# Nanobody substitutions against a Capnocytophaga AraC family regulator

The target is an AraC family transcriptional regulator from Capnocytophaga.

Target sequence: MPNADLDLILRKEVEKIFGKSVKDKPDSELLSDRISEEIREQISSQTIRRFWKLIQNGSNISPQTKDIFCRYIGFNDFKAFAENVQNNRVNTYDFSFLGNWQTISKYDKPL

Starting nanobody, numbered sequentially along the chain: QVQLQESGGGLVQAGGSLRLSCTYSGQSRPVRAMGWFRQAPGKERETVATIAFVIDFIQYADAVKGRFTISRDNAKDTVYLEMNSLKPEDTAVYYCASRTNLDSDGGEANWGQGTQVTVSS

Predicted complex (target, then binder):
């Protein structure tokens, strides 16, 4: 899937979690604050406006910034997000495995 | 602090319907998926249905496909399990659970205390 299609999907999924479309500067400022509050990571309002194409001639955003958006919606990084989108329903098997629904650190395995 | 509260369980005759609700609050990280699980006496807990809040991921156990529907109301921090065409083998304690991460390697998962569903012949 082309990266432009993945970016469109990512914007839509972020808006689902955010609860509204990002259409202007106040929306971008609210989303920036929401991301900082919920996952303790920073994306500036200007960076959000660039990604949503609300400002002209904006530069592309960094891969690290896409990772933050992906963590906001619940994926570890953009690679994990893209794999779930491209593999569609295959990765949802992890939700049916009961062990994934317990609080487990990868360092605290029962033996 | 973290609270998942199931409700809507009870006694129903075979062929009947119930709607379970689970309200979540107090999570240290935002919730991104919910699930319904059940445990019958003498059996291990099993997955019934799961829903991710993004990418439209919904899964059902084979035994409940076509009879059960999972849904959520984001405004109320609530997930539902609509159970139709109930059978005696659906008798179990039903639990809701939440996750904060959609990947297989984990995040926080929290569990409710359960609600009894009993389906009589």
């Amino acid at each position: 899937m082309p990266n432009a299609d993945l970016d469109l999907i990512l914007r839509k999924e972020v808006e689902k979690i955010f609860g509204k479309s990002v259409k202007d500067k106040p929306d971008s400022e609210l989303l920036s604050d929401r991301i900082s509050e919920e996952i303790r990571e920073q994306i500036s309002s200007q960076t959000i406006r660039r990604f949503w194409k609300l400002i002209q001639n904006g530069s592309n955003i960094s891969p690290q910034t896409k990772d933050i958006f992906c963590r906001y919606i619940g994926f570890n990084d953009f690679k994990a997000f893209a794999e779930n989108v491209q593999n569609n329903r295959v990765n949802t098997y992890d939700f049916s495995f009961l062990g994934n629904w317990q609080t487990i650190s990868k360092y605290d395995k029962p033996l | 602090q973290v609270q998942l509260q199931e409700s809507g369980g009870g006694l129903v005759q075979a062929g009947g319907s119930l709607r379970l609700s689970c309200t979540y609050s107090g999570q240290s990280r935002p919730v991104r998926a919910m699930g319904w699980f059940r445990q019958a006496p003498g059996k291990e807990r099993e997955t019934v249905a799961t829903i991710a809040f993004v990418i439209d991921f919904i899964q059902y156990a084979d035994a409940v496909k076509g009879r059960f529907t999972i849904s959520r109301d984001n405004a109320k921090d609530t997930v539902y399990l609509e159970m139709n065409s109930l059978k005696p083998e659906d008798t179990a304690v039903y639990y809701c659970a939440s996750r904060t991460n959609l990947d297989s390697d984990g995040g926080e998962a929290n569990w409710g205390q359960g609600t009894q569903v009993t389906v009589s012949s």

All structures and binding outcomes here are computed predictions, not measurements.

## CDR3 and CDR2 around target Phe75

Q: Binder Leu102 lies against target Gly74 and Phe75, with a backbone hydrogen bond to Gly74, while Ser104 grazes target Asn100. What does L102F/S104T do?

A: It is predicted to weaken binding greatly, so the starting design remains the incumbent. No reliable pose emerges, though the aromatic ring may be too bulky here.

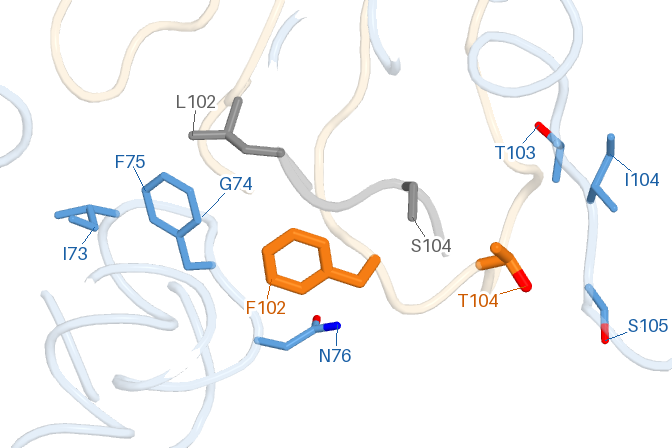
L102F/S104T overlaid on the earlier pose near target Gly74 and Phe75, with old side chains gray, new ones orange and target residues blue. Each close-up shows one of several predicted models, with close polar atoms joined by dashes; only those that persist from model to model count as bonds in the text.

Q: Binder Val54 rests on target Glu13 and Ile17. How does V54H/S104Y fare?

A: It is a far poorer predicted binder, with no dependable pose. Both side chains grow, so either could crowd the interface.

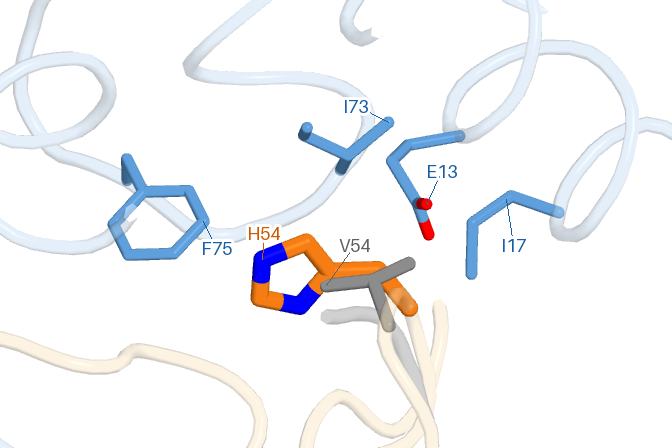
V54H overlaid on the earlier pose near target Glu13 and Ile17.

Q: Binder Asp103 contacts target Phe75 and hydrogen-bonds to Asn76's side chain and backbone. What about D103T/S104G?

A: This step is predicted to be advantageous and becomes the incumbent. Thr103 keeps Phe75 and the bond to Asn76's side chain; Gly104 brushes target Ser96 and Gly99. Removing a charge beside an aromatic ring may help, as may glycine's flexibility.

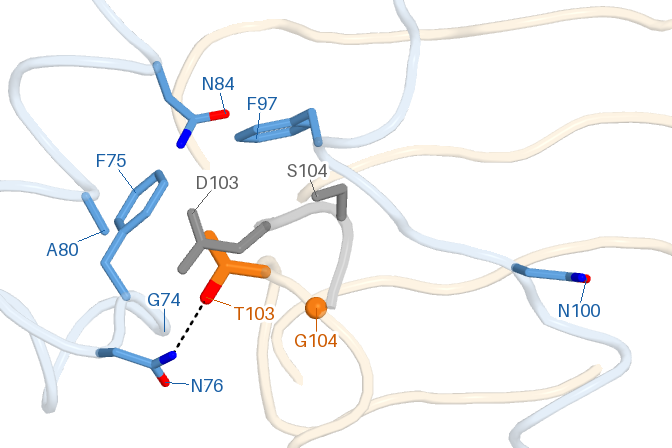
D103T/S104G near target Phe75 and Asn76.

Q: Binder Ile55 touches target Glu13, Phe75 and Asn88, its backbone hydrogen-bonding to Glu13. What follows from I55L/G104D?

A: The variant ranks far worse. Leu55 keeps Glu13 and Phe75, and Asp104 skims target Asn100, but the pose moves and binder Ala33, Phe57 and Thr103 lose packing. The loop may need glycine's freedom.

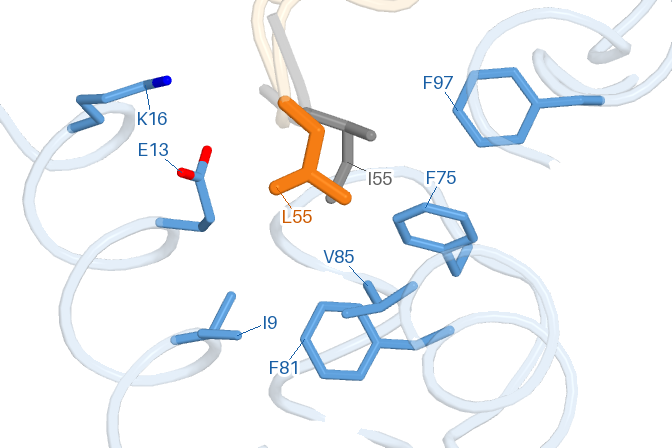
I55L near target Glu13 and Phe75.

Q: Binder Asp105 has no stable target contact. How does I55L/D105P compare?

A: It is predicted to be tolerated, ranking about level, and is not adopted. Leu55 reaches target Phe81 and Val85, while Pro105 grazes Asn76. Leucine evidently can fit, which points to G104D as the previous step's likely problem.

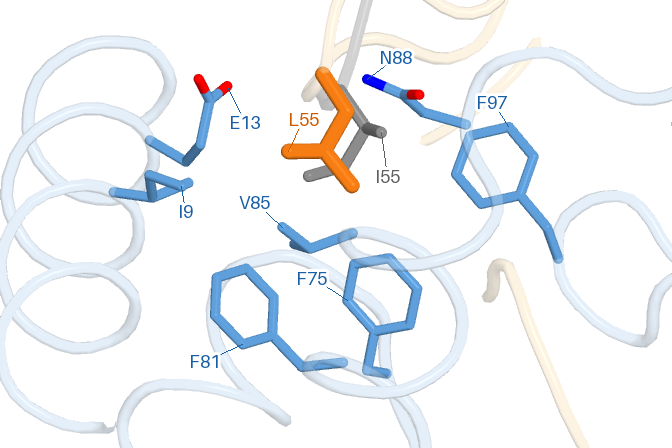
I55L near target Phe81 and Val85.

Q: Binder Phe57 sits against target Phe95, Phe97 and Leu98. What happens with I55H/F57I?

A: It is predicted to bind much worse, and no trustworthy pose results. Polar histidine may suit the surface around target Phe75 poorly, though the loss of the binder's ring could also matter.

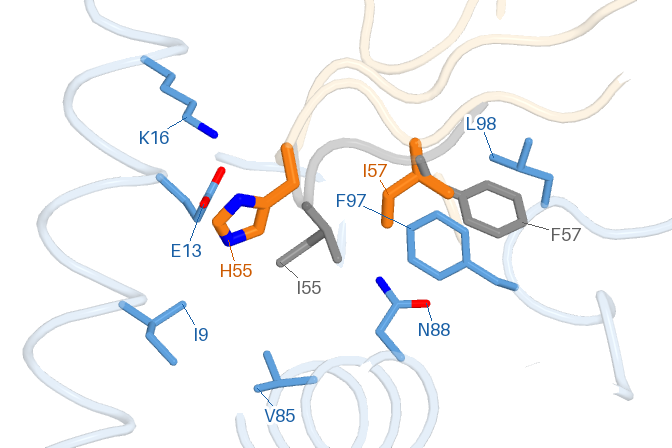
I55H/F57I overlaid on the earlier pose near target Glu13, Phe97 and Leu98.

## Contacts across the three loops

Q: Binder Pro30 contacts target Glu38, and Ala52 just reaches target Leu98. What does P30L/A52L bring?

A: It ranks better and takes over as incumbent. In a shifted pose, Leu30 retains Glu38 and Leu52 meets target Val90. Added hydrophobic contact may outweigh the loss of target Leu98 contacts and binder Arg29's approach to the like-charged target Arg34.

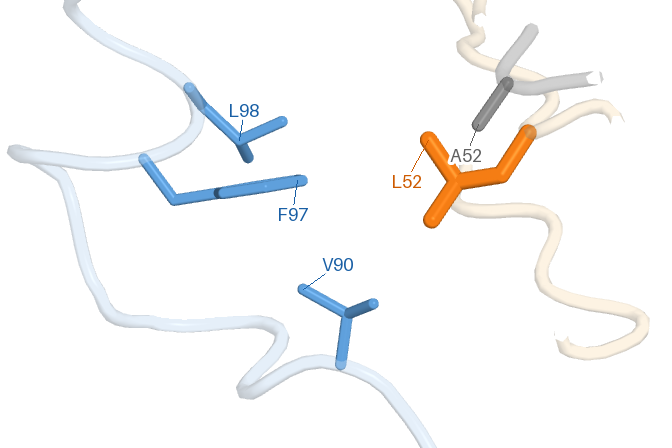
A52L near target Val90, Phe97 and Leu98.

Q: Binder Ile55 now touches target Glu13, Phe75 and Phe81, and Leu102 still holds target Gly74 and Phe75. How does I55L/L102I do?

A: The pair is predicted to strengthen binding and is carried forward. Leu55 trades Phe81 for target Asn84 and Val85, while Ile102 keeps leucine's contacts. Binder Thr103 exchanges its bond to target Asn76's side chain for a backbone bond with Gly74. Isoleucine's branching may favor this extended backbone, but neither substitution is tested alone.

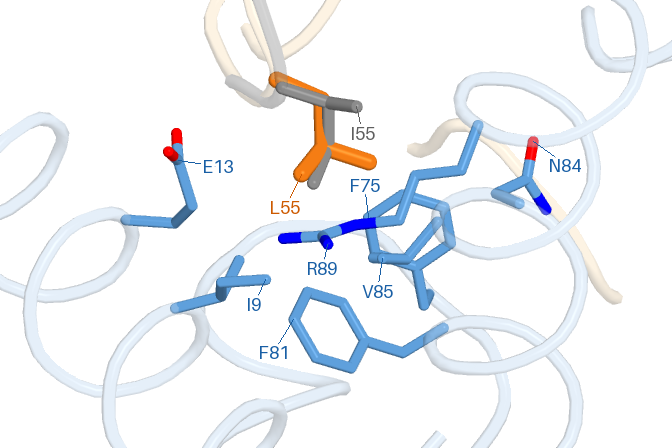
I55L near target Phe75, Asn84 and Val85.

Q: Binder Phe57 now leans on target Asn88, while Thr103 touches target Phe75 and Ala80 and bonds to the Gly74 and Asn76 backbones. What of F57P/T103N?

A: This is predicted to be highly damaging. Pro57 only skims target Tyr93, and Asn103 keeps just the Asn76 bond. Asparagine lacks threonine's methyl group for packing, and proline may distort CDR2.

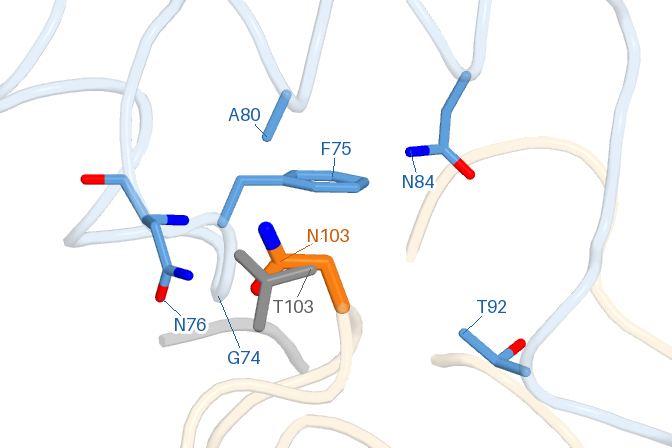
T103N near target Gly74, Phe75 and Asn76.

Q: Binder Phe53 brushes target Lys16 and Ile17, and Asp56 forms a salt bridge with Lys16. Where does F53M/D56W rank?

A: It ranks worse. The pose shifts, Met53 finds no lasting partner, and Trp56 lies against Lys16. That packing probably cannot replace the charge pair.

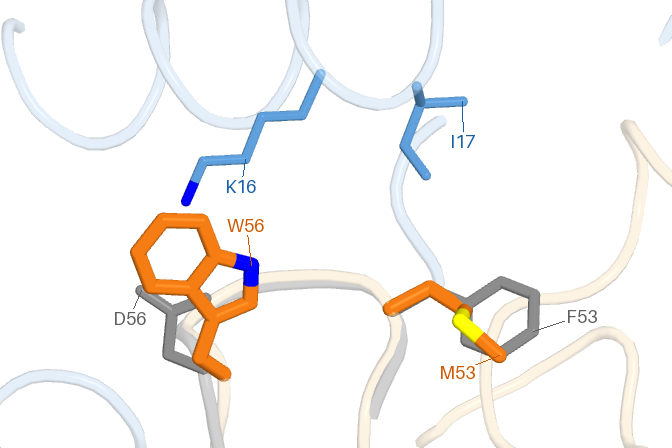
F53M/D56W near target Lys16 and Ile17.

Q: Binder Phe57 touches target Asn88, whereas Glu108 has no regular partner. What is the effect of F57V/E108Q?

A: Predicted binding is essentially unchanged, and the incumbent stays. Val57 makes no steady contact, and Gln108 grazes target Thr103 and Asp108. The ring at 57 seems dispensable in this pose.

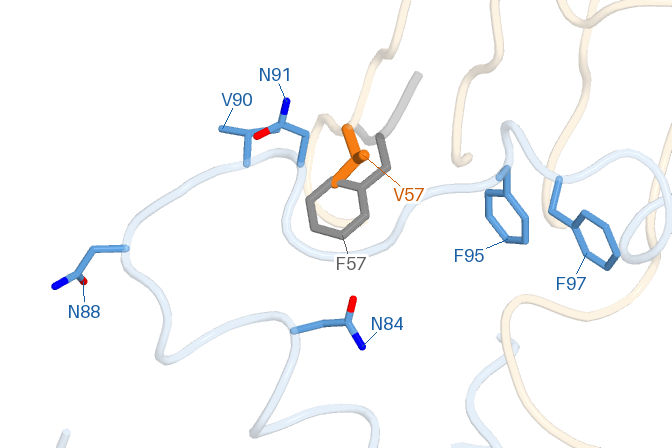
F57V near target Asn88.

Q: Binder Phe53 lightly touches target Lys16 and Ile17, as Ser98 does target Trp101. How does F53I/S98G turn out?

A: It is a much poorer predicted binder. Ile53 gains packing with Ile17 and Gly98 still grazes Trp101, but binder Thr103 loses its backbone bond to target Gly74. Either substitution might unsettle a loop; the contacts alone hardly explain so large a drop.

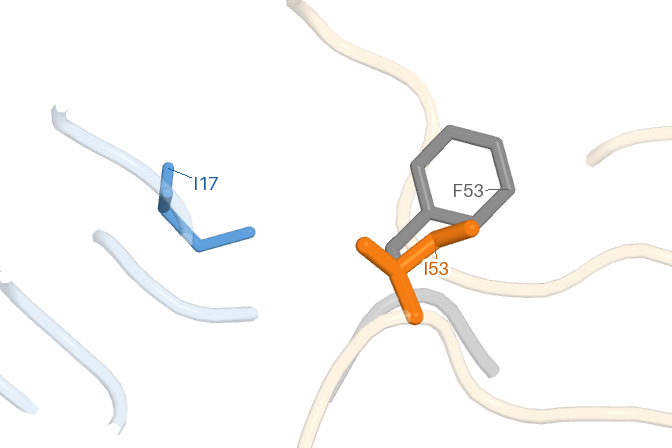
F53I beside target Ile17.

## Around target Trp101 and Gly74

Q: Binder Ala33 sits against target Trp101, and Ile102 against target Gly74 and Phe75. What comes of A33L/I102V?

A: Binding is predicted to weaken. Val102 preserves its contacts and Leu33 adds target Leu98, but the pose moves and binder Thr50 loses Trp101. The larger leucine may displace the target's ring.

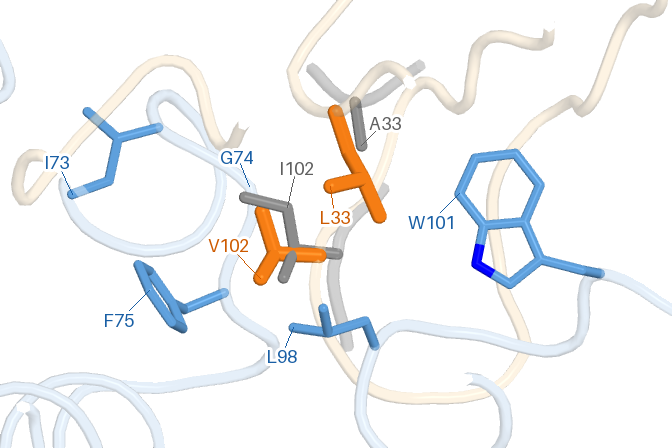
A33L/I102V near target Trp101, Gly74 and Phe75.

Q: Binder Thr50 and Ala97 both touch target Trp101. What does T50Y/A97L change?

A: It ranks about the same and is not kept. The pose adjusts, with Leu97 still on Trp101 and Tyr50 turning to target Phe95 and Leu98. New hydrophobic contacts may offset the lost one.

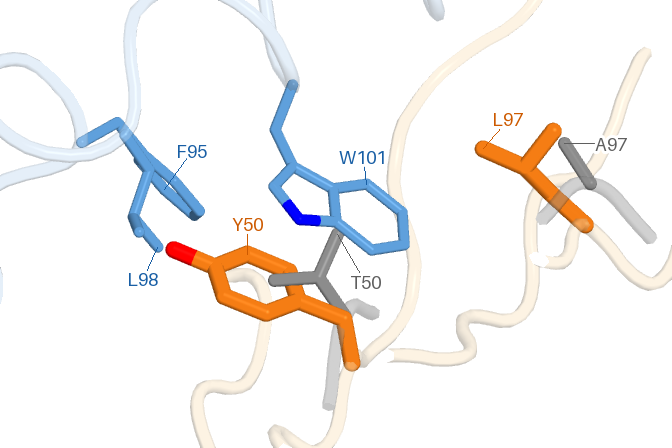
T50Y/A97L near target Phe95, Leu98 and Trp101.

Q: Binder Arg32 lies along target Ile17, Ile73 and Gly74, forms a salt bridge with Glu38 and hydrogen-bonds to Tyr72's backbone. Binder Leu52 now contacts target Phe97. What about R32N/L52M?

A: The variant is predicted to bind far worse and lacks a credible pose. Short, neutral asparagine probably cannot reproduce arginine's network, although Met52 may contribute.

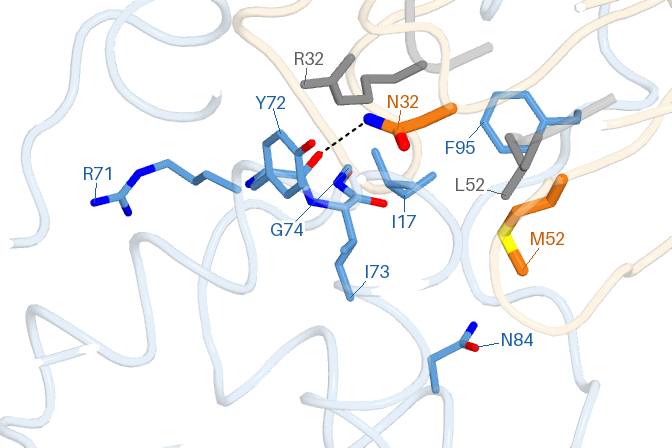
R32N/L52M near target Ile17, Tyr72 and Phe95.

Q: Binder Thr50 touches target Trp101, and Val54 touches target Glu13, Ile17 and Phe75. How does T50D/V54I fare?

A: It is a poorer predicted binder. Ile54 adds target Ile73, while Asp50 leaves Trp101 for target Leu98. Placing a charge among hydrophobic residues is the likelier cost.

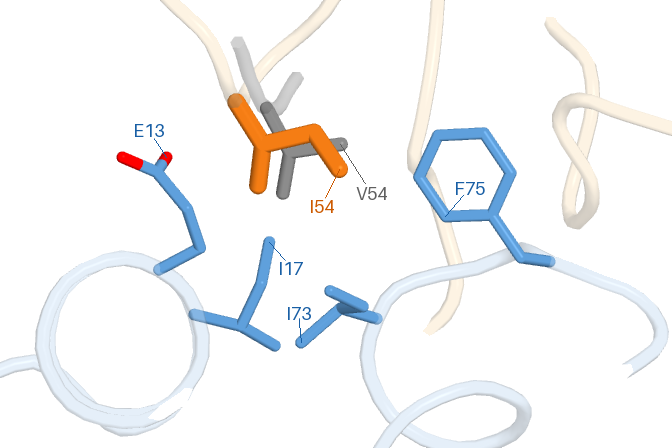
V54I near target Ile17, Ile73 and Phe75.

Q: Binder Arg32 bridges to target Glu38, and Asn101 grazes target Gly74. What does R32V/N101L do?

A: It is predicted to be severely damaging, leaving no reliable pose. Valine offers neither charge nor reach, and this second large drop on replacing Arg32 suggests an anchoring role.

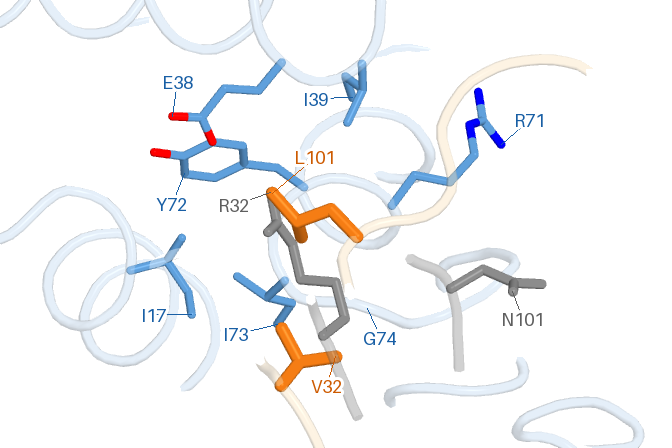
R32V/N101L near target Glu38, Tyr72 and Gly74.

Q: Binder Thr50 and Leu52 contact target Trp101 and Phe97, respectively. How does T50S/L52E compare?

A: It ranks worse. Ser50 moves to Phe97, and Glu52 forms a salt bridge with target Arg89. An exposed charge pair may not repay the hydrophobic packing given up.

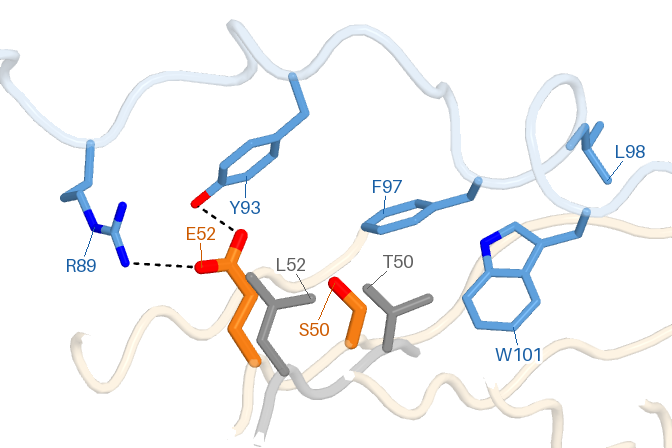
T50S/L52E near target Arg89, Phe97 and Trp101.

## The whole interface

The best design combines P30L/A52L/I55L/L102I/D103T/S104G. It is a far better predicted binder than the start, with a confidently modelled interface.

Final sequence: QVQLQESGGGLVQAGGSLRLSCTYSGQSRLVRAMGWFRQAPGKERETVATILFVLDFIQYADAVKGRFTISRDNAKDTVYLEMNSLKPEDTAVYYCASRTNITGDGGEANWGQGTQVTVSS

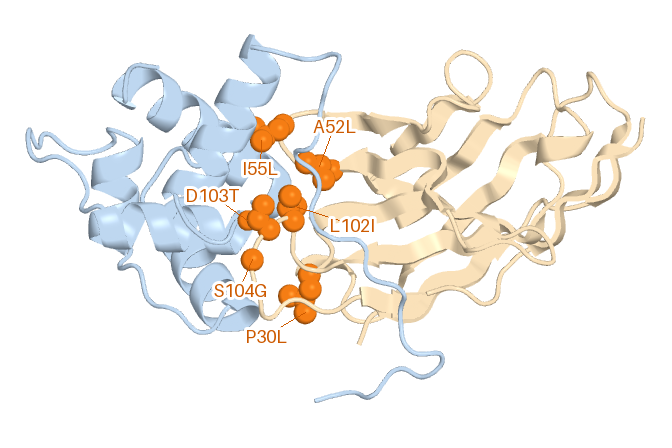
The final complex, with the target pale blue, the binder pale orange and side chains changed from the start as orange spheres.

Substitutions came in pairs, so preferences at single positions are inferences. The predictions favor positive charge in CDR1: binder Arg32 pairs with target Glu38, and Arg29 with Glu37 and Glu38. In CDR2 they favor Asp56 opposite target Lys16.

Around target Phe75 they favor medium-sized aliphatic side chains at binder positions 54, 55 and 102, with threonine at 103 and glycine at 104. Binder Ile102 and Thr103 also pair with the backbone of target Gly74.

Target Trp101 is met by binder Ala33, Phe37, Thr50, Ala97 and Arg99, and target Phe97 by Leu52. The predictions favor keeping 33 small and 52 hydrophobic, while 50 and 97 can grow together, and 57 accepts valine.

They argue against replacing binder Arg32, Phe53 or Asp56, against acidic residues at 50, 52 or 104, against histidine at 54 or 55, and against phenylalanine at 102.